# Side chains at the interface of a cysteine hydrolase minibinder

The target is a cysteine hydrolase from Candidatus Methanofastidiosa.

Target sequence: MERYTLLIINMLNDFVYGKSKYEYARGIIGPIGEISNFFREHKFPIIYLCDAHLKNNDREIKILGEHAIDGTEGARIIDDIVPREGDYVIKKRKYSGFYGTELDELLREMEMKNLVFSGLLTSLSIRHTVADAYYRNYNCIILTNACCDVKNDLHLKSVLYIRDYYGANAVSTMNFPRLYVDREGI

Starting binder: SPKIKLSKRQKEILEHAVAILEFIIKDFADEDDDPAIADIIEDQAKALANILMKSDMPNLDELLGKILKALEKGFPKVAKKYKKFVEENR

Predicted complex (target, then binder):
Amino acid sequence: MERYTLLIINMLNDFVYGKSKYEYARGIIGPIGEISNFFREHKFPIIYLCDAHLKNNDREIKILGEHAIDGTEGARIIDDIVPREGDYVIKKRKYSGFYGTELDELLREMEMKNLVFSGLLTSLSIRHTVADAYYRNYNCIILTNACCDVKNDLHLKSVLYIRDYYGANAVSTMNFPRLYVDREGI
Amino acid sequence: SPKIKLSKRQKEILEHAVAILEFIIKDFADEDDDPAIADIIEDQAKALANILMKSDMPNLDELLGKILKALEKGFPKVAKKYKKFVEENR
């Protein structure tokens, strides 16, 4: 039986509900909640990857403005999808969830090979985390209705880019269980 | 199957997700002949409809209808598949 790790990227108060919120972020909360329940039922790991910036140091703050400052309410995971016992939370300071974090070490210790992507933004943290996963020979699946970007066309074009150049599978939260876990007749 | 009971906040989130999907369908209507885009639109529409149908949404028929109406305008071949999916899973 193949095992899968769900990555929930940057579902933080600043990005979903704060003054800097992304217009489309609330649309992916429901799908993320549903797939999270499925992963927990199957004892598949869930890892939250969360921006946690240093206010006066991180270069990203100069580029994109102040967001997700470590220790603030804005850097907390939204209440709608809080981590449960057994879930993992990894802080990051760059776009990729692998860069300068314990993510790769944790995945190797758990012997995980298949990564399933959700959260925001499809063109930034998701894309760069997929790129790093690809370089490390992880198999990647992107949940098309559980990721979002600042614009719909940017999201869909980024999904296609990730599929075409990193070999990721692009599926919905409805089809992931059927096609990858609960395959009937096979 | 028992319906999933939703809080007021969760119901508002799902109503917003329907509005977002309507905008996505409209934004990409000129690309309805691109199979990759049409497949993603179909999958997203069915996935949201499935979440709605499993829940205790009081305005379920209205929300499913909004998705169908948007698909009929932007992705008419997808609209037919969506309608059948909703009928079969209602």

Every structure and every verdict on binding here is computed, not measured.

## Anchors on binder helices 1 and 4

Binder Phe28, on helix 1, rests against target Asn152, Asp153 and Leu156. How does Phe28His affect the favourability of binding?

Prediction: It drops sharply. The candidate has no reliable bound pose. The smaller, more polar histidine probably cannot replace the phenyl ring against target Leu156. The starting design remains the parent, the best design so far, from which the next candidate is made.

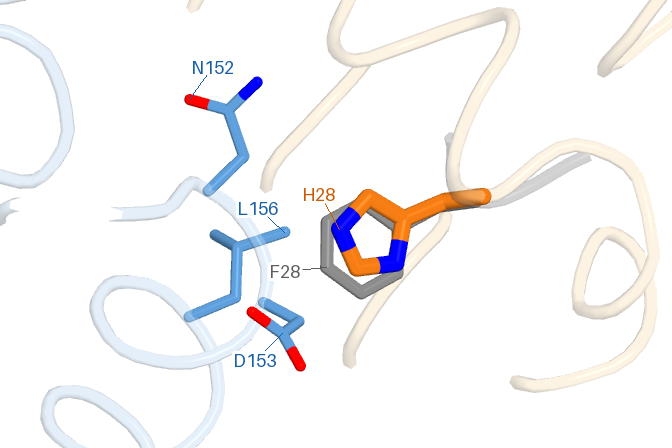
Phe28His laid onto the parent's pose, with the old side chain gray, the new one orange, and target Asn152, Asp153 and Leu156 blue. Here and below, any dashes link polar atoms that lie close in one sampled model; the text goes by what most predictions agree on, which may be fewer bonds.

Binder Arg9, also on helix 1, lies against target Tyr17, hydrogen-bonds to it and forms a salt bridge with target Asp80. Would binding be better or worse after Arg9Glu?

Prediction: Worse. The pose becomes uncertain, plausibly because the reversed charge repels target Asp80.

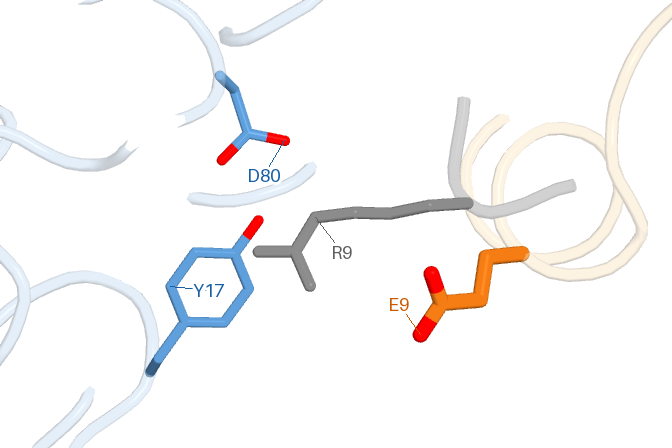
Arg9Glu with target Tyr17 and Asp80.

Binder Phe85, on helix 4, touches target Met174. Is Phe85Ala expected to bind more strongly?

Prediction: No, it appears to bind far more weakly. No dependable pose emerges. A methyl group is probably too short to reach the methionine or to support the neighbouring binder helices.

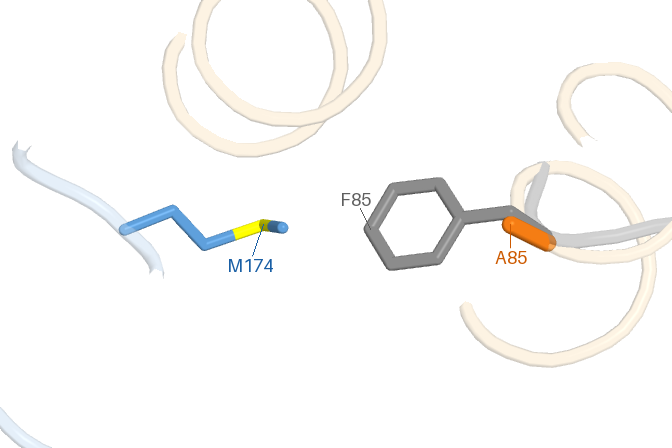
Phe85Ala laid onto the parent's pose, with target Met174.

Phe85Tyr adds a hydroxyl to the same ring beside target Met174. Is it an upgrade or a downgrade?

Prediction: A downgrade, again without a trustworthy pose. The loss is milder than with alanine, suggesting that the ring matters but a polar tip suits these surroundings poorly.

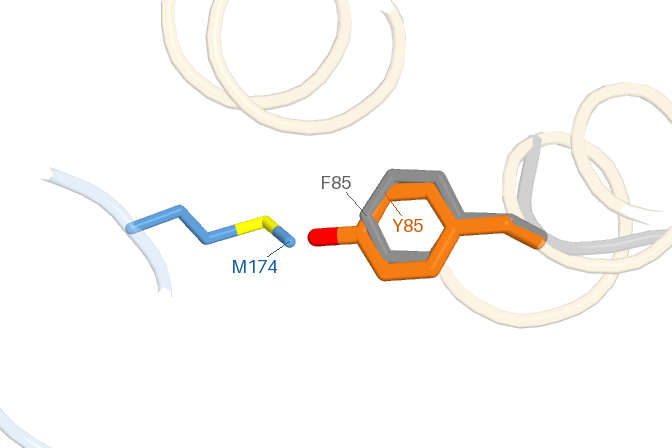
Phe85Tyr laid onto the parent's pose, with target Met174.

## Around target Tyr17 and Asp80

Binder Ile13, a helical turn from Arg9, leans on target Ile29. Does Ile13Asn bind less or more avidly than the parent?

Prediction: Far more avidly. Asn13 hydrogen-bonds to target Tyr17, and elsewhere binder Asp43 gains packing against target Asn175. A small amide seems to suit this polar neighbourhood better than a branched hydrocarbon. This candidate becomes the parent.

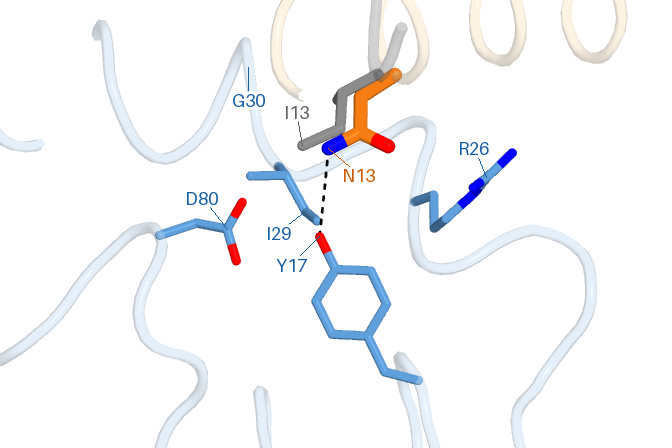
Ile13Asn with target Tyr17, Arg26, Ile29, Gly30 and Asp80.

In the new parent, Arg9 still engages target Tyr17 and Asp80. What does Arg9Met do to the favourability of binding?

Prediction: It goes down. Methionine only grazes target Tyr17, Arg26 and Asp80. It is long and flexible like arginine, so the missing charge and hydrogen-bond donors are the likely cause.

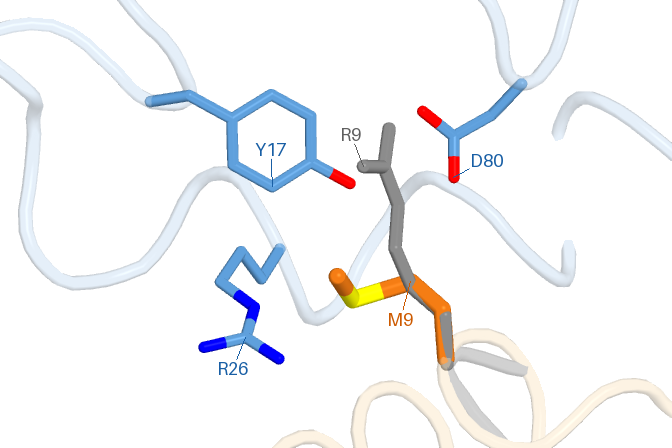
Arg9Met with target Tyr17, Arg26 and Asp80.

Arg9Tyr instead offers target Tyr17 and Asp80 an aromatic ring and a hydroxyl. Would the binder do better or worse?

Prediction: Much worse. The new tyrosine makes no lasting contact with the target. A rigid, neutral ring apparently cannot reproduce arginine's interactions, and Arg9 stays.

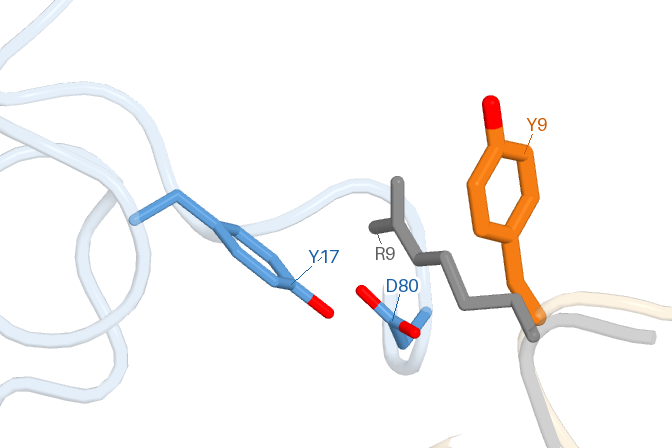
Arg9Tyr with target Tyr17 and Asp80.

## Along binder helix 2

Binder Ile51 sits against target Pro31 and Glu34. Is Ile51Met predicted to bind more strongly?

Prediction: Yes, it appears to. Met51 keeps those neighbours and also reaches target Gly30. Its unbranched chain can probably settle onto the helix surface that glycine leaves exposed. Met51 joins Asn13 in the parent.

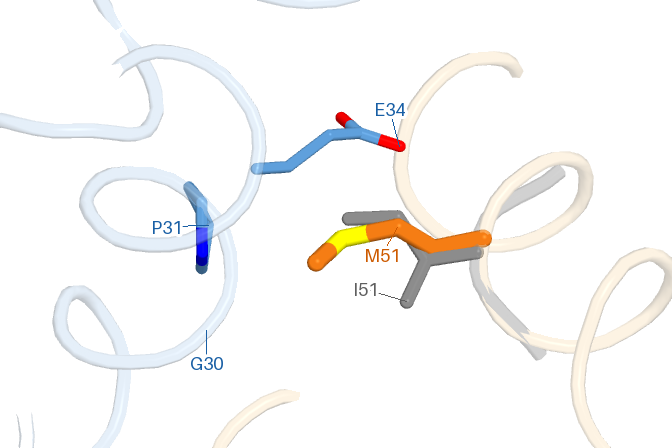
Ile51Met with target Gly30, Pro31 and Glu34.

Binder Ala36 only brushes target Leu160 and Arg163. Is Ala36Asp an upgrade or a downgrade?

Prediction: Neither; a sideways move. Asp36 meets target Leu160 and forms a salt bridge with Arg163, while binder Gln44 loses its packing against target Thr144. That loss, or the cost of stripping water from the charges, may cancel the gain. The parent keeps Ala36.

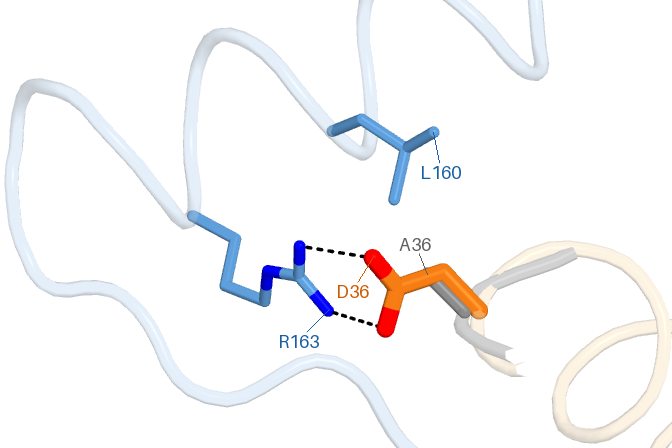
Ala36Asp with target Leu160 and Arg163.

## The middle of the interface

Binder Ile20, on helix 1, lies against target Tyr24. Does Ile20Asn bind less or more avidly?

Prediction: More avidly. Asn20 keeps that contact and hydrogen-bonds to the tyrosine's backbone. Binder Phe23 now meets target Tyr24 too, and binder Asn13 gains packing against target Ile29 and a hydrogen bond to Asp80. The benefit may come from the new bond or from better seating of the whole helix. Asn20 is carried forward.

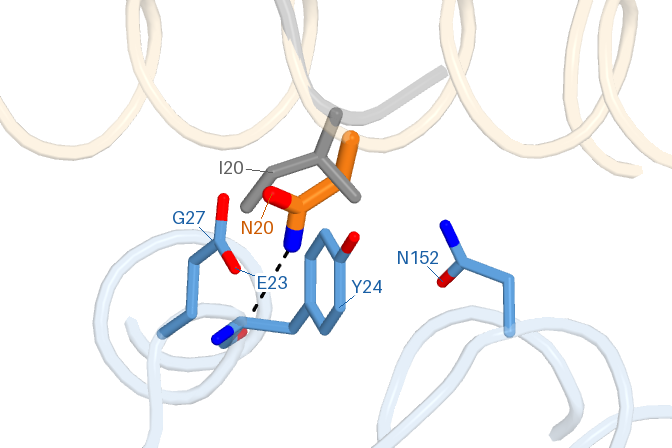
Ile20Asn with target Glu23, Tyr24, Gly27 and Asn152.

Binder Ala47, on helix 2, lies just within reach of target Asn145, Ser172 and Met174. How does Ala47Arg affect the favourability of binding?

Prediction: It falls steeply. No convincing pose remains. Alanine's light contacts need not mean spare room, and arginine probably crowds a place where the proteins approach closely.

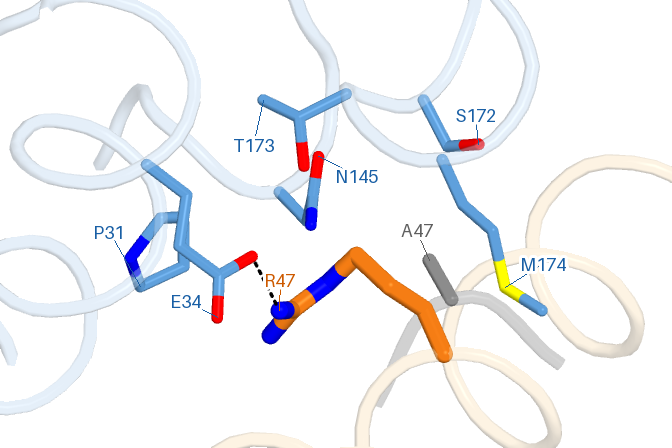
Ala47Arg with target Pro31, Glu34, Asn145, Ser172, Thr173 and Met174.

Binder Ala17, on helix 1, rests on target Gly27. Would binding be better or worse after Ala17Leu?

Prediction: Far worse. Leu17 touches target Pro31 as well as Gly27, but binder Asn13 loses its packing against target Ile29 and its hydrogen bond to Asp80. Binder Phe23 also comes away from target Tyr24. The added bulk seems to wedge the helix outward, and Ala17 stays.

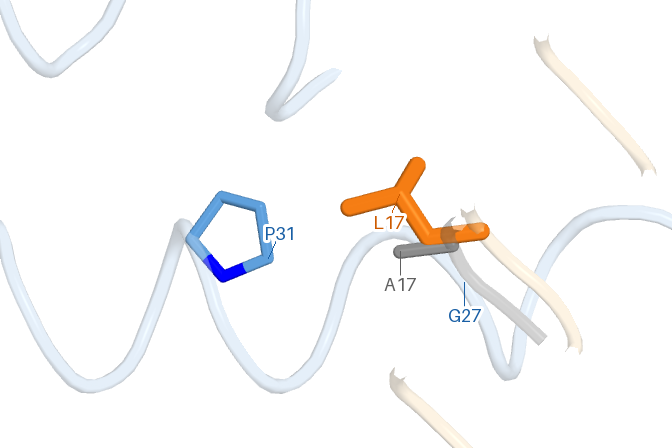
Ala17Leu with target Gly27 and Pro31.

Binder Asn20 touches target Tyr24 and hydrogen-bonds to its backbone. Is Asn20Leu expected to bind more strongly?

Prediction: No, it appears comparable. Leucine gives up the hydrogen bond but contacts target Tyr24 and Gly27, so that bond looks dispensable. Isoleucine's drawback may have been its branch next to the backbone, which neither asparagine nor leucine has. The parent retains Asn20.

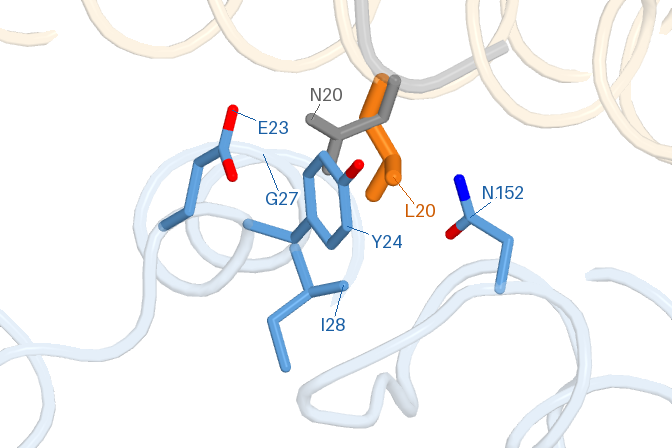
Asn20Leu with target Glu23, Tyr24, Gly27, Ile28 and Asn152.

## The rim along binder helix 1

Binder Asp27 hydrogen-bonds to target Asn152 in the starting design but only skims it in the current parent. Is Asp27Ser an upgrade or a downgrade?

Prediction: Neither. Serine has no persistent target contact, and binder Phe23 loses its packing against target Tyr24. Both interactions seem to contribute little here. Asp27 remains.

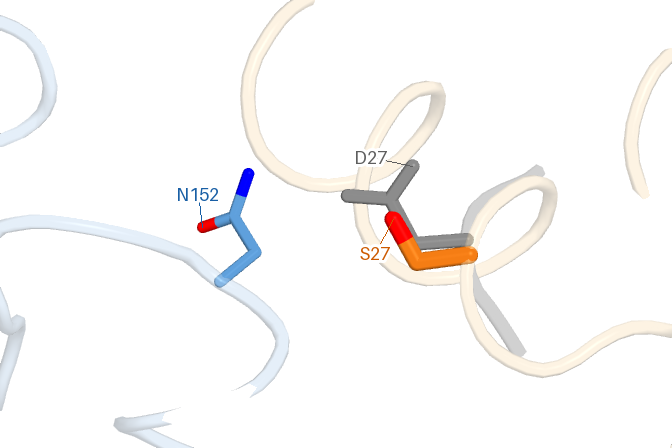
Asp27Ser with target Asn152.

Binder His16 lies along target Arg26. Does His16Ile bind less or more avidly than the parent?

Prediction: About equally avidly. Ile16 still meets target Arg26, although binder Asn13 and Phe23 lose their packing against target Ile29 and Tyr24, respectively. Position 16 apparently does not need a ring.

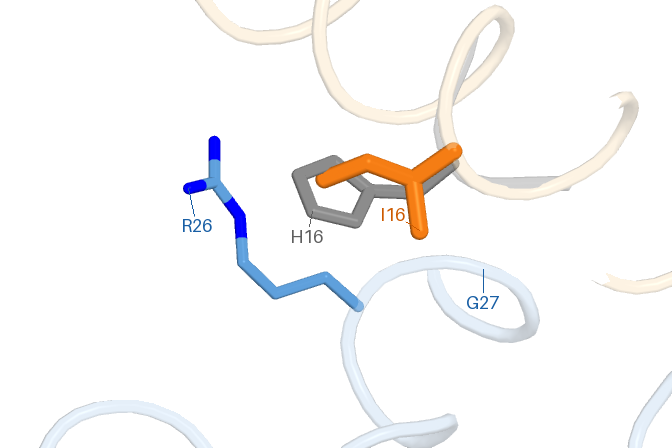
His16Ile with target Arg26 and Gly27.

His16Phe replaces the same histidine beside target Arg26 with a larger, nonpolar ring. What happens to the favourability of binding?

Prediction: It is essentially unaffected. Phe16 also rests on target Arg26, suggesting that general surface contact suffices here. The parent keeps His16.

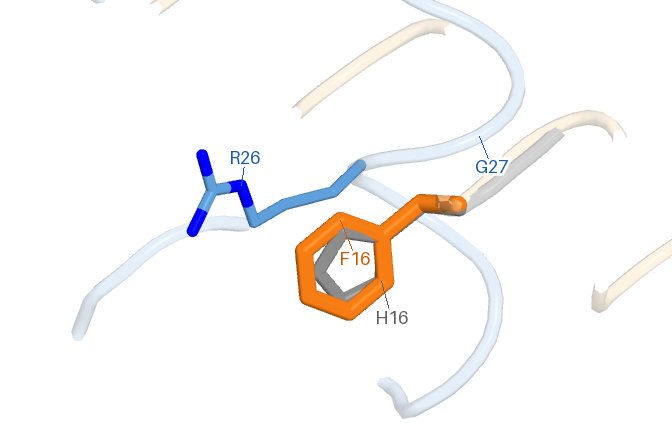
His16Phe with target Arg26 and Gly27.

## Facing target Arg26 to Glu34

Binder Asn13 now hydrogen-bonds to target Arg26 and Asp80 and touches Ile29. Would binding be better or worse after Asn13Trp?

Prediction: Worse. Tryptophan lies against target Ile29 and Asp80 without those hydrogen bonds. Binder His16 gains a hydrogen bond to target Arg26, but binder Glu12 loses its salt bridge to that arginine, and binder Phe23 leaves target Tyr24. The bulky ring probably disrupts a compact polar network. Asn13 stays.

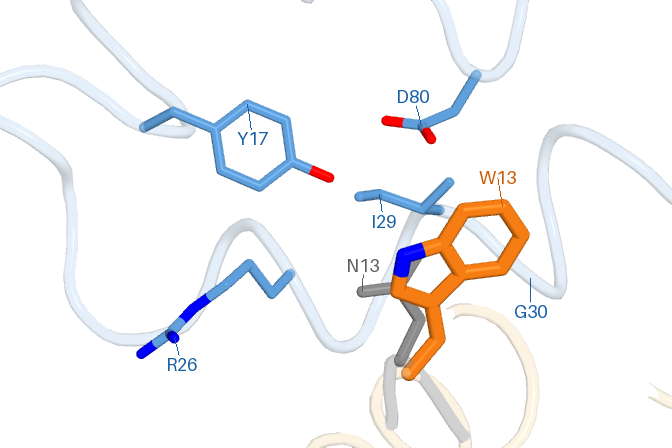
Asn13Trp with target Tyr17, Arg26, Ile29, Gly30 and Asp80.

Binder Met51 spans target Gly30, Pro31 and Glu34. Is Met51Tyr predicted to bind more strongly?

Prediction: No, it appears to bind more weakly. Tyrosine reaches target Gly30 and Glu34 but misses Pro31. A flat ring likely follows this surface less well than a flexible chain, and Met51 is retained.

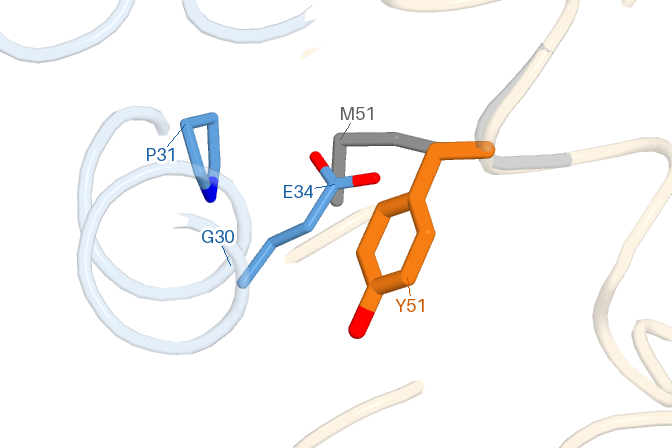
Met51Tyr with target Gly30, Pro31 and Glu34.

## The whole interface

The best design overall is Ile13Asn/Ile20Asn/Ile51Met. Its interface is modelled with confidence, and it is predicted to bind far better than the starting design.

Final binder: SPKIKLSKRQKENLEHAVANLEFIIKDFADEDDDPAIADIIEDQAKALANMLMKSDMPNLDELLGKILKALEKGFPKVAKKYKKFVEENR

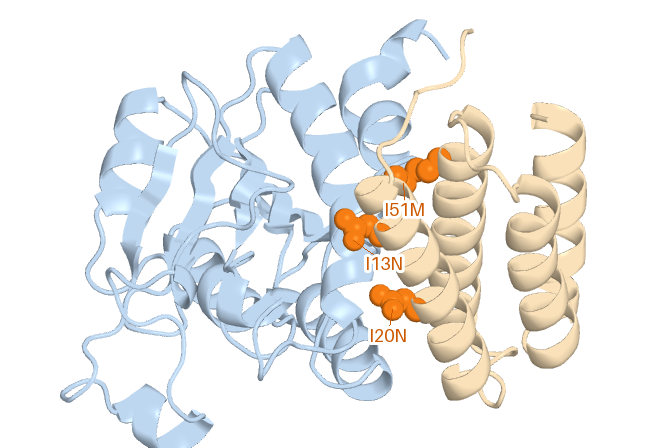
The final complex, with the target pale blue, the binder pale orange, and the Ile13Asn/Ile20Asn/Ile51Met side chains as orange spheres.

The predictions favour a polar network around target Tyr17, Arg26 and Asp80, served by arginine at binder position 9 and a small amide at 13. Elsewhere they favour nonpolar packing: phenylalanine at binder positions 28 and 85, against target Leu156 and Met174 respectively, and flexible methionine at 51, across target Gly30, Pro31 and Glu34. Binder position 20 takes asparagine or leucine in preference to isoleucine, while 16, 27 and 36 tolerate the substitutions tried.

The changes to avoid in the binder, by these predictions, are replacing the positive charge at 9, shrinking the rings at 28 and 85 or making them more polar, and putting large aromatics at 13 or 51. Positions 17 and 47 are best kept small, since the target seems to leave little room there for more than alanine.